Client: How does a small protein grip a surface that mixes charged side chains with exposed greasy ones? The target is L-rhamnose mutarotase from a Chloroflexota bacterium.

Target sequence: MRHALCGPSLPGAAPPPPTHRGRAYPFRKQTPTLPVNAVKIGLHTQLKPGAEERYEEYHRAVWPEVLEGIRRVGITKYVIFRDGPDLFHYIECDDYDRAIAELARSPLNQSWEAEMAPMTTVAHDFSGKGSDRMSLIFDL

Starting minibinder: QEKQYTKKEVKKRARGYLKEYKKYKKEGDDEDAELWLEEAWLLFLGSKDTIGVTEDDLDFDTSEELVKFAEKFLKSD

Folding the sequences together gives this model.
Amino acid sequence: MRHALCGPSLPGAAPPPPTHRGRAYPFRKQTPTLPVNAVKIGLHTQLKPGAEERYEEYHRAVWPEVLEGIRRVGITKYVIFRDGPDLFHYIECDDYDRAIAELARSPLNQSWEAEMAPMTTVAHDFSGKGSDRMSLIFDL
Amino acid sequence: QEKQYTKKEVKKRARGYLKEYKKYKKEGDDEDAELWLEEAWLLFLGSKDTIGVTEDDLDFDTSEELVKFAEKFLKSD
Repeated sequence: MRHALCGPSLPGAAPPPPTHRGRAYPFRKQTPTLPVNAVKIGLHTQLKPGAEERYEEYHRAVWPEVLEGIRRVGITKYVIFRDGPDLFHYIECDDYDRAIAELARSPLNQSWEAEMAPMTTVAHDFSGKGSDRMSLIFDL
Repeated sequence: QEKQYTKKEVKKRARGYLKEYKKYKKEGDDEDAELWLEEAWLLFLGSKDTIGVTEDDLDFDTSEELVKFAEKFLKSD
């Protein structure tokens, strides 16, 4: 059994943080926001050689709840560029560290990441350590 | 680039998420239960056109309202 991927019944786990958007009560659209300065995030991840076509196939048919989950954590733009096995993600959001922390606890995100894992040699880092983060060096 | 579920597939996934919700409710773990209920909510939001509702129809004040919506949906044709 992969210990992290079905973690909804992890006994003795630390209590979840109390503050995330995922409080079930109420289930509503988030509060209206003024235009915000988006944080711009670049990520570098990597596919196993030969996994490119399968990876692209998954992204032509992303699960609707995954897409909605990404929007609900505050991600407003997400594109992925591929050059050979290398993947470059560009993300705009209001608070990336918060968004990643919320996704890391999501059983749905864990399920989606489990589908991606066999295809990658360098995966998206949900730990908060930022091992996949690229430096932003110019922002016009 | 969104997967297009059928209504039958939405029901199947909703049952799975509600099963997890109920499991954690029985165990008294309300926080984990609500994480799973939220997954059902996200499923319905992402599938609203397929199941014939609007985004406004999916605004709920309480977990109980969402559960009632989900159970009614699962019983529908």

Consultant: It has to cover the nonpolar parts while leaving the charges access to water or a polar partner. Every structure and outcome here is an in silico prediction, with nothing measured. Each step alters the template, the best binder so far, and is judged against it.

Client: Take glutamate 20 to methionine, glutamate 55 to methionine and aspartate 61 to phenylalanine. Glu20 grazes target Pro8, while Glu55 and Asp61 form salt bridges with target Lys29 and Arg28. Is binding unaffected?

Consultant: No, predicted binding drops sharply, and no reliable pose emerges. Removing the acids from beside a basic loop is a plausible cause, though the swaps can't be judged separately.

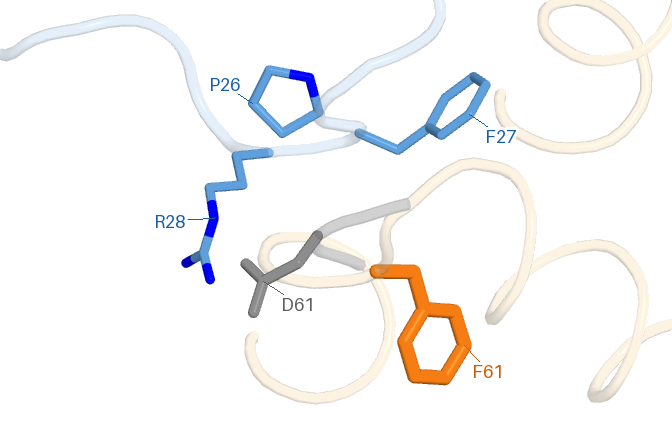
Aspartate 61 to phenylalanine, overlaid on the earlier pose near target Phe27 and Arg28, with the old side chain gray, the new one orange and target residues blue. Dashes in these pictures mark polar contacts in a single prediction; the text follows the consensus of the predictions, so the two can differ.

Client: Next, lysine 3 to tyrosine and leucine 66 to valine. Lys3 lies against target Ala61 and Trp63 and shares a backbone hydrogen bond with target Val62; Leu66 touches target Phe27. True or false: this beats the template?

Consultant: True, as predicted, and it becomes the template. Tyr3 rests on target Ala61 and Pro64, and Val66 still meets Phe27. The pose shifts, costing backbone bonds to Val62 but pairing binder Glu2 with target Arg71. A ring against proline may help, though neither swap is isolated.

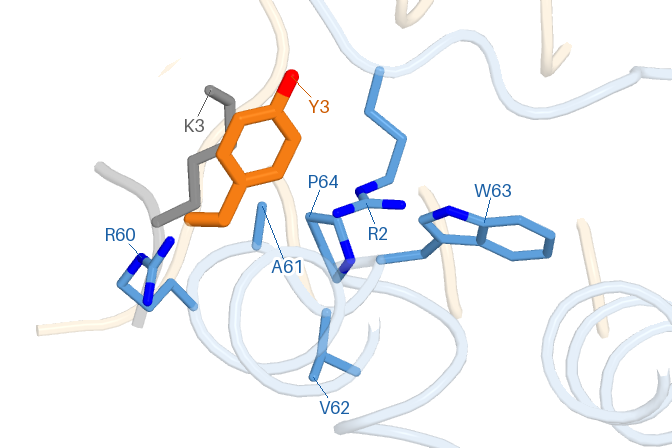
Lysine 3 to tyrosine, near target Ala61, Trp63 and Pro64.

Client: What about arginine 13 to glutamate, aspartate 32 to glutamate and glycine 46 to leucine? Arg13 touches target Cys6 and pairs with target Glu65. Asp32 brushes target Pro16, and Gly46 target Pro64 and Glu68. Worth pursuing?

Consultant: No, it is predicted to bind far worse, with no dependable pose. The charge reversal could repel Glu65, and leucine may not fit where glycine sits.

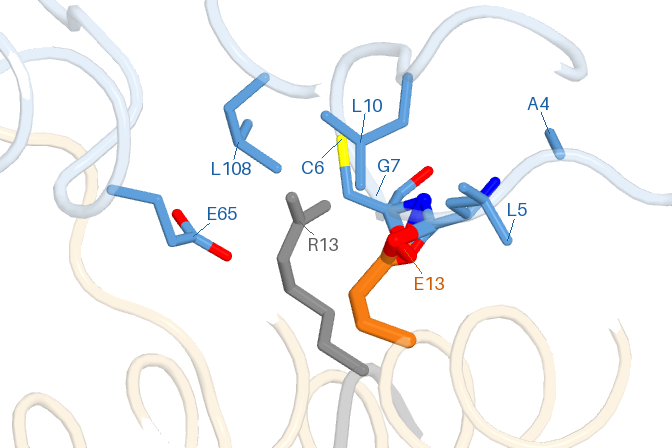
Arginine 13 to glutamate, near target Cys6 and Glu65.

Client: Consider leucine 37 to valine, glutamate 38 to serine and glycine 46 to isoleucine. Leu37 rests on target Phe27, Glu38 only skims it, and Gly46 skims target Pro64 and Glu68. Does binding stay the same?

Consultant: No, predicted binding falls steeply, and the placement is uncertain. Valine and isoleucine branch close to the backbone, which can strain a helix, and valine may fall short of Phe27.

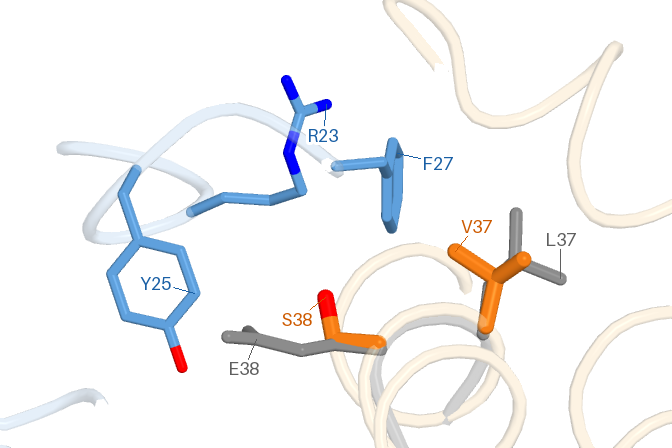
Glutamate 38 to serine and leucine 37 to valine, overlaid on the earlier pose near target Tyr25 and Phe27.

Client: Now tyrosine 3 to threonine, leucine 37 to isoleucine and aspartate 59 to lysine. Tyr3 covers target Ala61 and Pro64, Leu37 meets target Phe27, and Asp59 binds target Arg28 and the Lys29 backbone. True or false: this wins?

Consultant: False, it is predicted to lose badly, without a trustworthy pose. Lysine facing a basic loop is one suspect; reduced nonpolar packing is another.

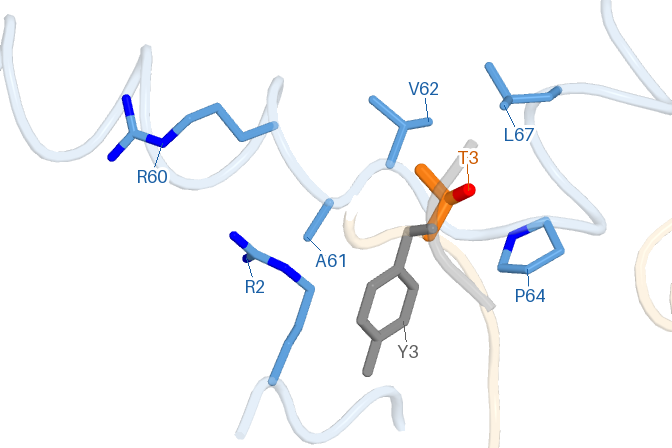
Tyrosine 3 to threonine, overlaid on the earlier pose near target Ala61 and Pro64.

Client: Try glutamate 2 to glutamine, tyrosine 5 to serine and glutamate 31 to tyrosine. On the target, Glu2 touches Leu67 and pairs with Arg71 near Glu68; Tyr5 covers Trp63 and Pro64 and hydrogen-bonds to Glu65; Glu31 grazes Pro18. Worth keeping?

Consultant: No, expected binding is much weaker, and no convincing complex forms. Glutamine can't make a salt bridge and serine lacks tyrosine's ring and reach, so the binder's N-terminal loop may lose its hold.

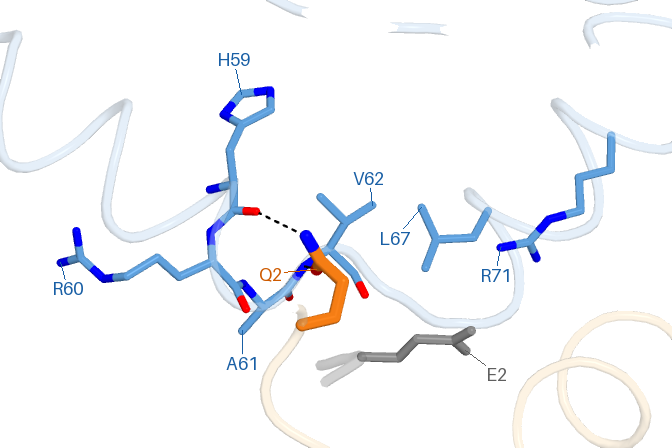
Glutamate 2 to glutamine, near target Leu67 and Arg71.

Client: Then glutamate 34 to glutamine, glutamate 38 to methionine and serine 63 to asparagine. All lightly touch target Phe27, and Glu34 and Ser63 also brush target Arg23. Is binding unchanged?

Consultant: No, predicted binding rises, giving a new template. In a shifted pose, Gln34 meets target Tyr25, Met38 lies against target Tyr25, Phe27 and Arg72, and Asn63 stays marginal. Uncharged side chains probably suit this aromatic patch better than acids, though the credit belongs to the set.

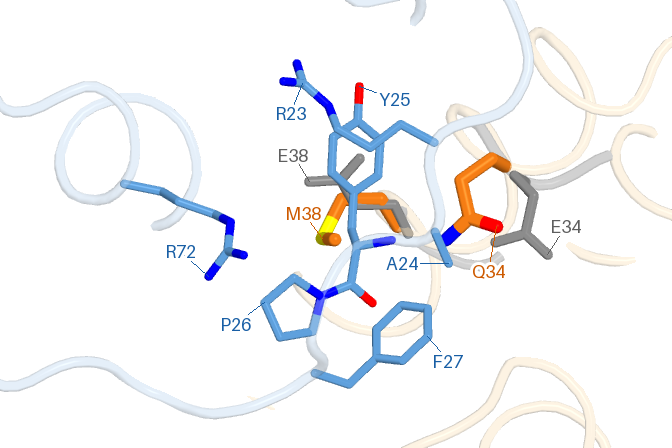
Glutamate 38 to methionine and glutamate 34 to glutamine, near target Tyr25, Phe27 and Arg72.

Client: Take leucine 43 to histidine and phenylalanine 60 to arginine. Leu43 leans on target Glu65; Phe60 packs against target Phe27 and shares a backbone hydrogen bond with it. True or false: the variant outperforms the template?

Consultant: False, it falls far behind in the prediction. His43 adds a hydrogen bond to Glu65 and Arg60 keeps the Phe27 contacts, but the pose moves and binder Glu2 loses target Arg71. The nonpolar originals may support the binder's fold as well as the interface.

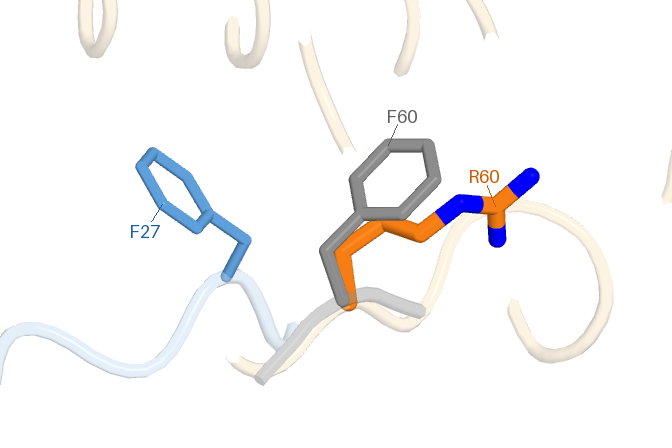
Phenylalanine 60 to arginine, beside target Phe27.

Client: How about aspartate 32 to asparagine, aspartate 56 to glutamate and aspartate 57 to glutamate? Asp32 grazes target Pro16 and Pro18, and the others have no lasting target contact. Worth pursuing?

Consultant: Yes, it is predicted to bind better and becomes the template. None of the new residues holds a steady contact with the target, so contacts don't explain the gain.

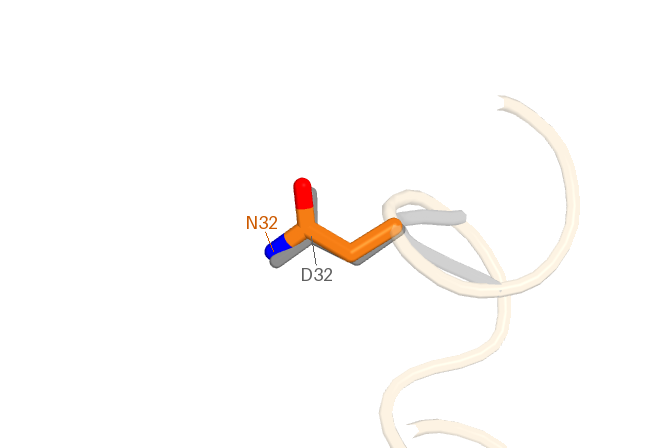
Aspartate 32 to asparagine, with the old binder overlaid on the new pose and no target residue close enough to draw.

Client: Now alanine 40 to valine alone. Ala40 sits in the second helix with no consistent target contact. Is binding unaffected?

Consultant: No, predicted binding rises greatly, and this is the new template. Val40 makes no steady contact either, but binder Tyr17 and Trp36 now reach target Leu108. The larger side chain may adjust packing within the binder and so position those rings better.

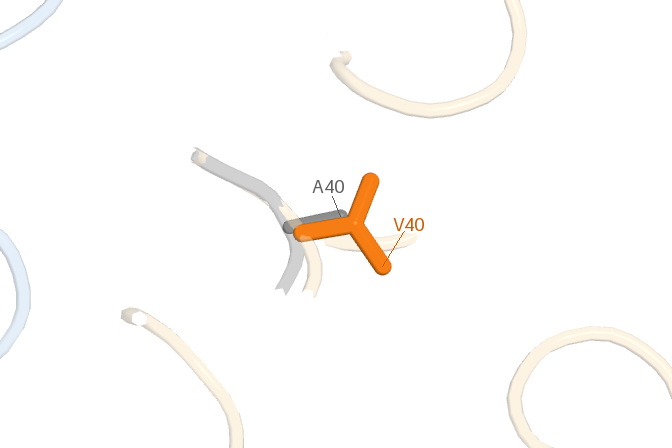
Alanine 40 to valine, with the old binder overlaid on the new pose and no target residue within drawing range.

Client: Next, leucine 45 to glutamine and threonine 62 to lysine. Leu45 lies against target Lys29 and Glu68, and Thr62 brushes target Phe27. True or false: this does better?

Consultant: False, it is predicted to do far worse, with no reliable pose. Leucine probably covers the carbon stems of those charged residues better than glutamine, and the added lysine may be unwelcome near the basic loop.

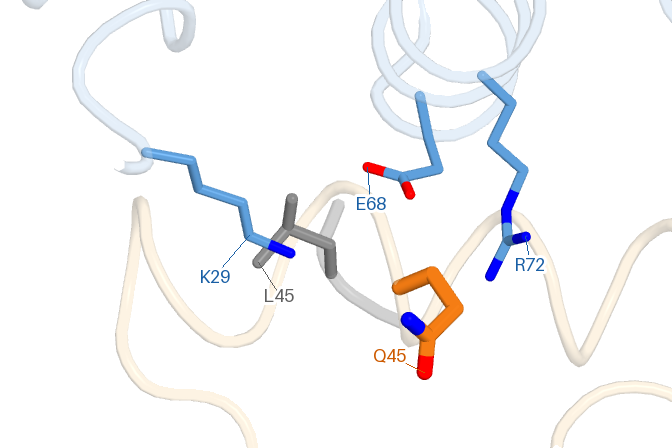
Leucine 45 to glutamine, near target Lys29, Glu68 and Arg72.

Client: Consider lysine 12 to valine and glycine 46 to isoleucine. Lys12 has no stable target contact, and Gly46 just reaches target Pro64 and Glu68. Worth taking forward?

Consultant: No, computed binding is far weaker and the pose unresolved. Every bulky replacement of Gly46 has fared this way, suggesting little room there, though each comes with other swaps.

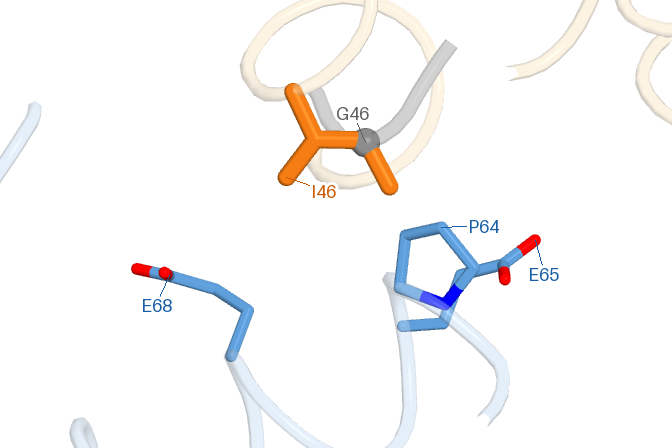
Glycine 46 to isoleucine, near target Pro64, Glu65 and Glu68.

Client: And arginine 13 to valine by itself? In this template Arg13 only grazes target Glu65. Does binding hold steady?

Consultant: No, predicted binding drops sharply, leaving no credible pose. So slight a contact hardly explains that. Since the glutamate variant also fares badly, arginine may supply useful positive charge near Glu65 or stabilize its own helix.

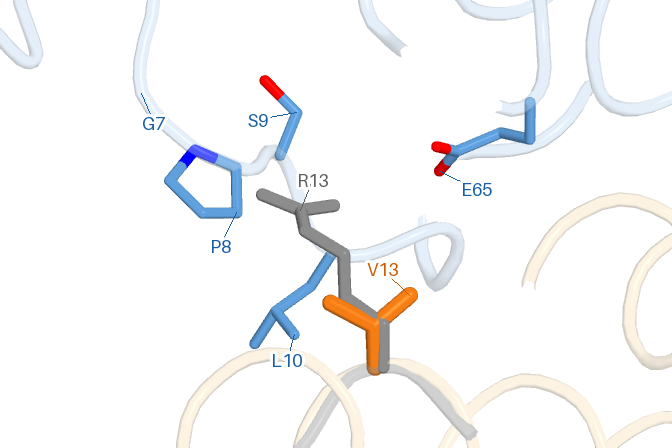
Arginine 13 to valine, near target Pro8 and Glu65.

Client: Try leucine 42 to threonine, aspartate 59 to tryptophan and threonine 62 to leucine. Leu42 covers target Glu65, Glu68 and Gly69, Asp59 pairs with target Arg28, and Thr62 skims target Phe27. True or false: this overtakes the template?

Consultant: False, it trails by a wide predicted margin. Thr42 misses Gly69, Trp59 touches Arg28 without a salt bridge, and Leu62 remains peripheral. The pose shifts and binder Trp36 leaves target Leu108, so several losses probably add up.

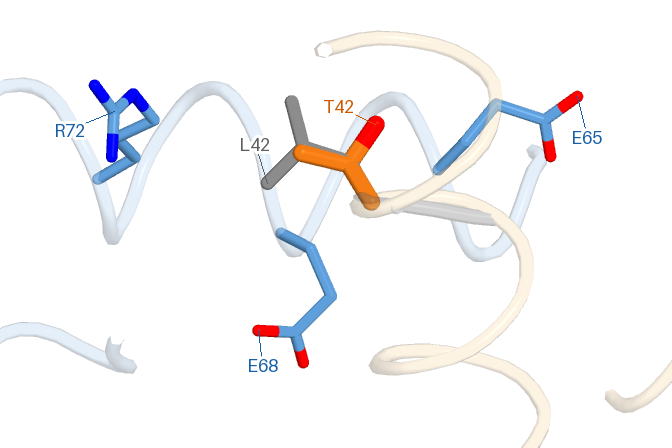
Leucine 42 to threonine, with the old binder overlaid on the new pose near target Glu65, Glu68 and Arg72.

Client: What about just leucine 42 to methionine, where the leucine rests on target Glu65, Glu68 and Gly69? Worth pursuing?

Consultant: No, it is predicted to bind worse. Met42 touches the same residues, so the contacts give no reason. Leucine's shape may fit over the glycine more snugly than flexible methionine or short threonine.

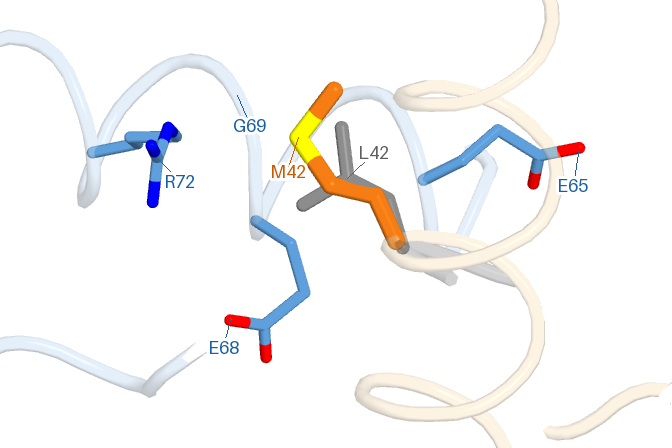
Leucine 42 to methionine, near target Glu65, Glu68 and Gly69.

Client: Take tryptophan 36 to valine, glutamate 39 to phenylalanine and leucine 43 to histidine. Trp36 and Glu39 touch target Pro107 and Leu108, Glu39 hydrogen-bonds to target Ser106 and the Leu108 backbone, and Leu43 meets target Glu65. Is binding left as it is?

Consultant: No, expected binding falls steeply, with no settled pose. Valine offers less surface and phenylalanine's ring can't replace those hydrogen bonds. His43 also appears in an earlier poor variant, so blame stays unassigned.

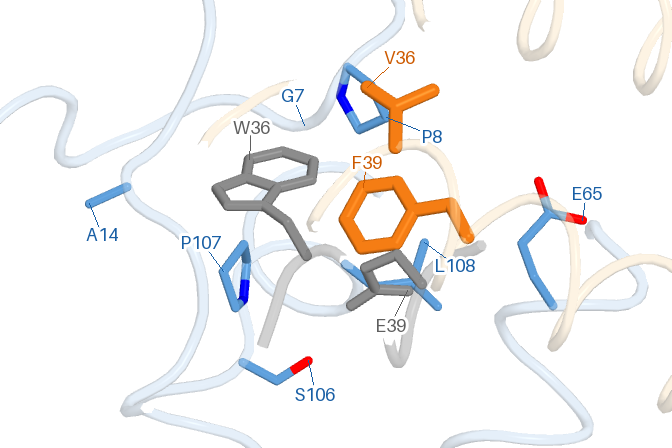
Glutamate 39 to phenylalanine and tryptophan 36 to valine, near target Ser106, Pro107 and Leu108.

Client: Now glycine 16 to isoleucine, asparagine 32 to isoleucine and tryptophan 36 to tyrosine. Only Trp36 has steady contacts, with target Pro107 and Leu108. True or false: this beats the template?

Consultant: False, they roughly tie in the prediction, so the template stays. Tyr36 keeps Pro107, and neither isoleucine engages the target. Binder Tyr36 and Tyr17 lose Leu108 and binder Glu39 loses Ser106, while binder Arg13 gains target Trp63. Another aromatic seems tolerable at 36, at least in this company.

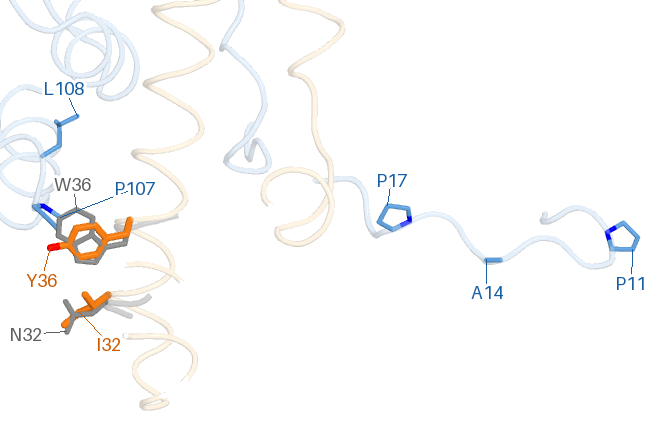
Tryptophan 36 to tyrosine and asparagine 32 to isoleucine, near target Pro107 and Leu108.

Client: Then leucine 37 to tyrosine, where the leucine sits against target Phe27. Worth keeping?

Consultant: No, predicted binding is weaker. Tyr37 has no steady target contact, the pose shifts, and binder Trp41 loses target Arg28. With the valine and isoleucine variants also behind, leucine's particular shape may be what fits.

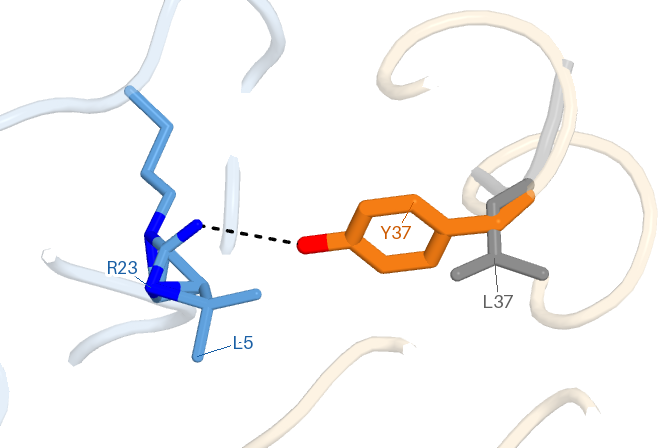
Leucine 37 to tyrosine, with the old binder overlaid on the new pose near target Leu5 and Arg23.

Client: Which design comes out best?

Consultant: The template from the alanine 40 to valine step, predicted to bind far better than the start, with a confidently modelled interface. It also carries Tyr3, Asn32, Gln34, Met38, Glu56, Glu57, Asn63 and Val66.

Final sequence: QEYQYTKKEVKKRARGYLKEYKKYKKEGDDENAQLWLMEVWLLFLGSKDTIGVTEEELDFDTNEEVVKFAEKFLKSD

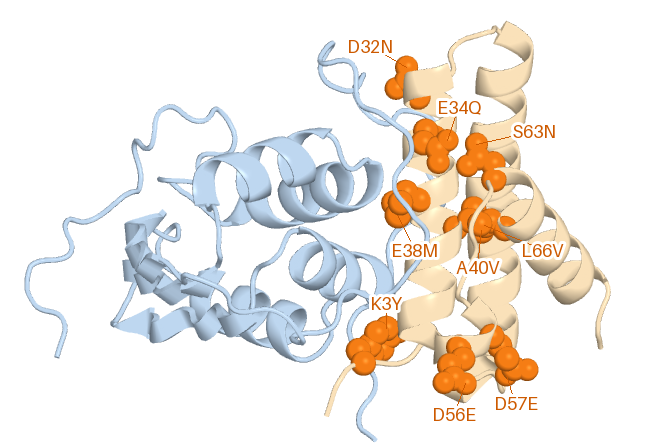
The whole final complex, with the target pale blue, the binder pale orange and side chains that differ from the start as orange spheres.

Client: So what does this target want from a binder?

Consultant: The predictions favor nonpolar cover for target Phe27, from binder Leu37, Met38, Trp41, Phe60 and Val66, bordered by acids at binder 55, 59 and 61 for target Arg28 and Lys29. Along the target helix bearing Glu65 and Glu68, they favor binder leucines at 42, 43 and 45, with Tyr5 and Tyr17 hydrogen-bonding to Glu65 and Glu2 pairing with target Arg71. Target Ser106 to Leu108 suits an aromatic at binder 36 and a hydrogen-bonding glutamate at 39.

Single swaps give the firmest support, to binder Arg13, Leu37, Val40 and Leu42. Less certainly, the predictions argue against bulk at binder 46, removing or reversing the acids facing the basic loop, and making the packing residues polar.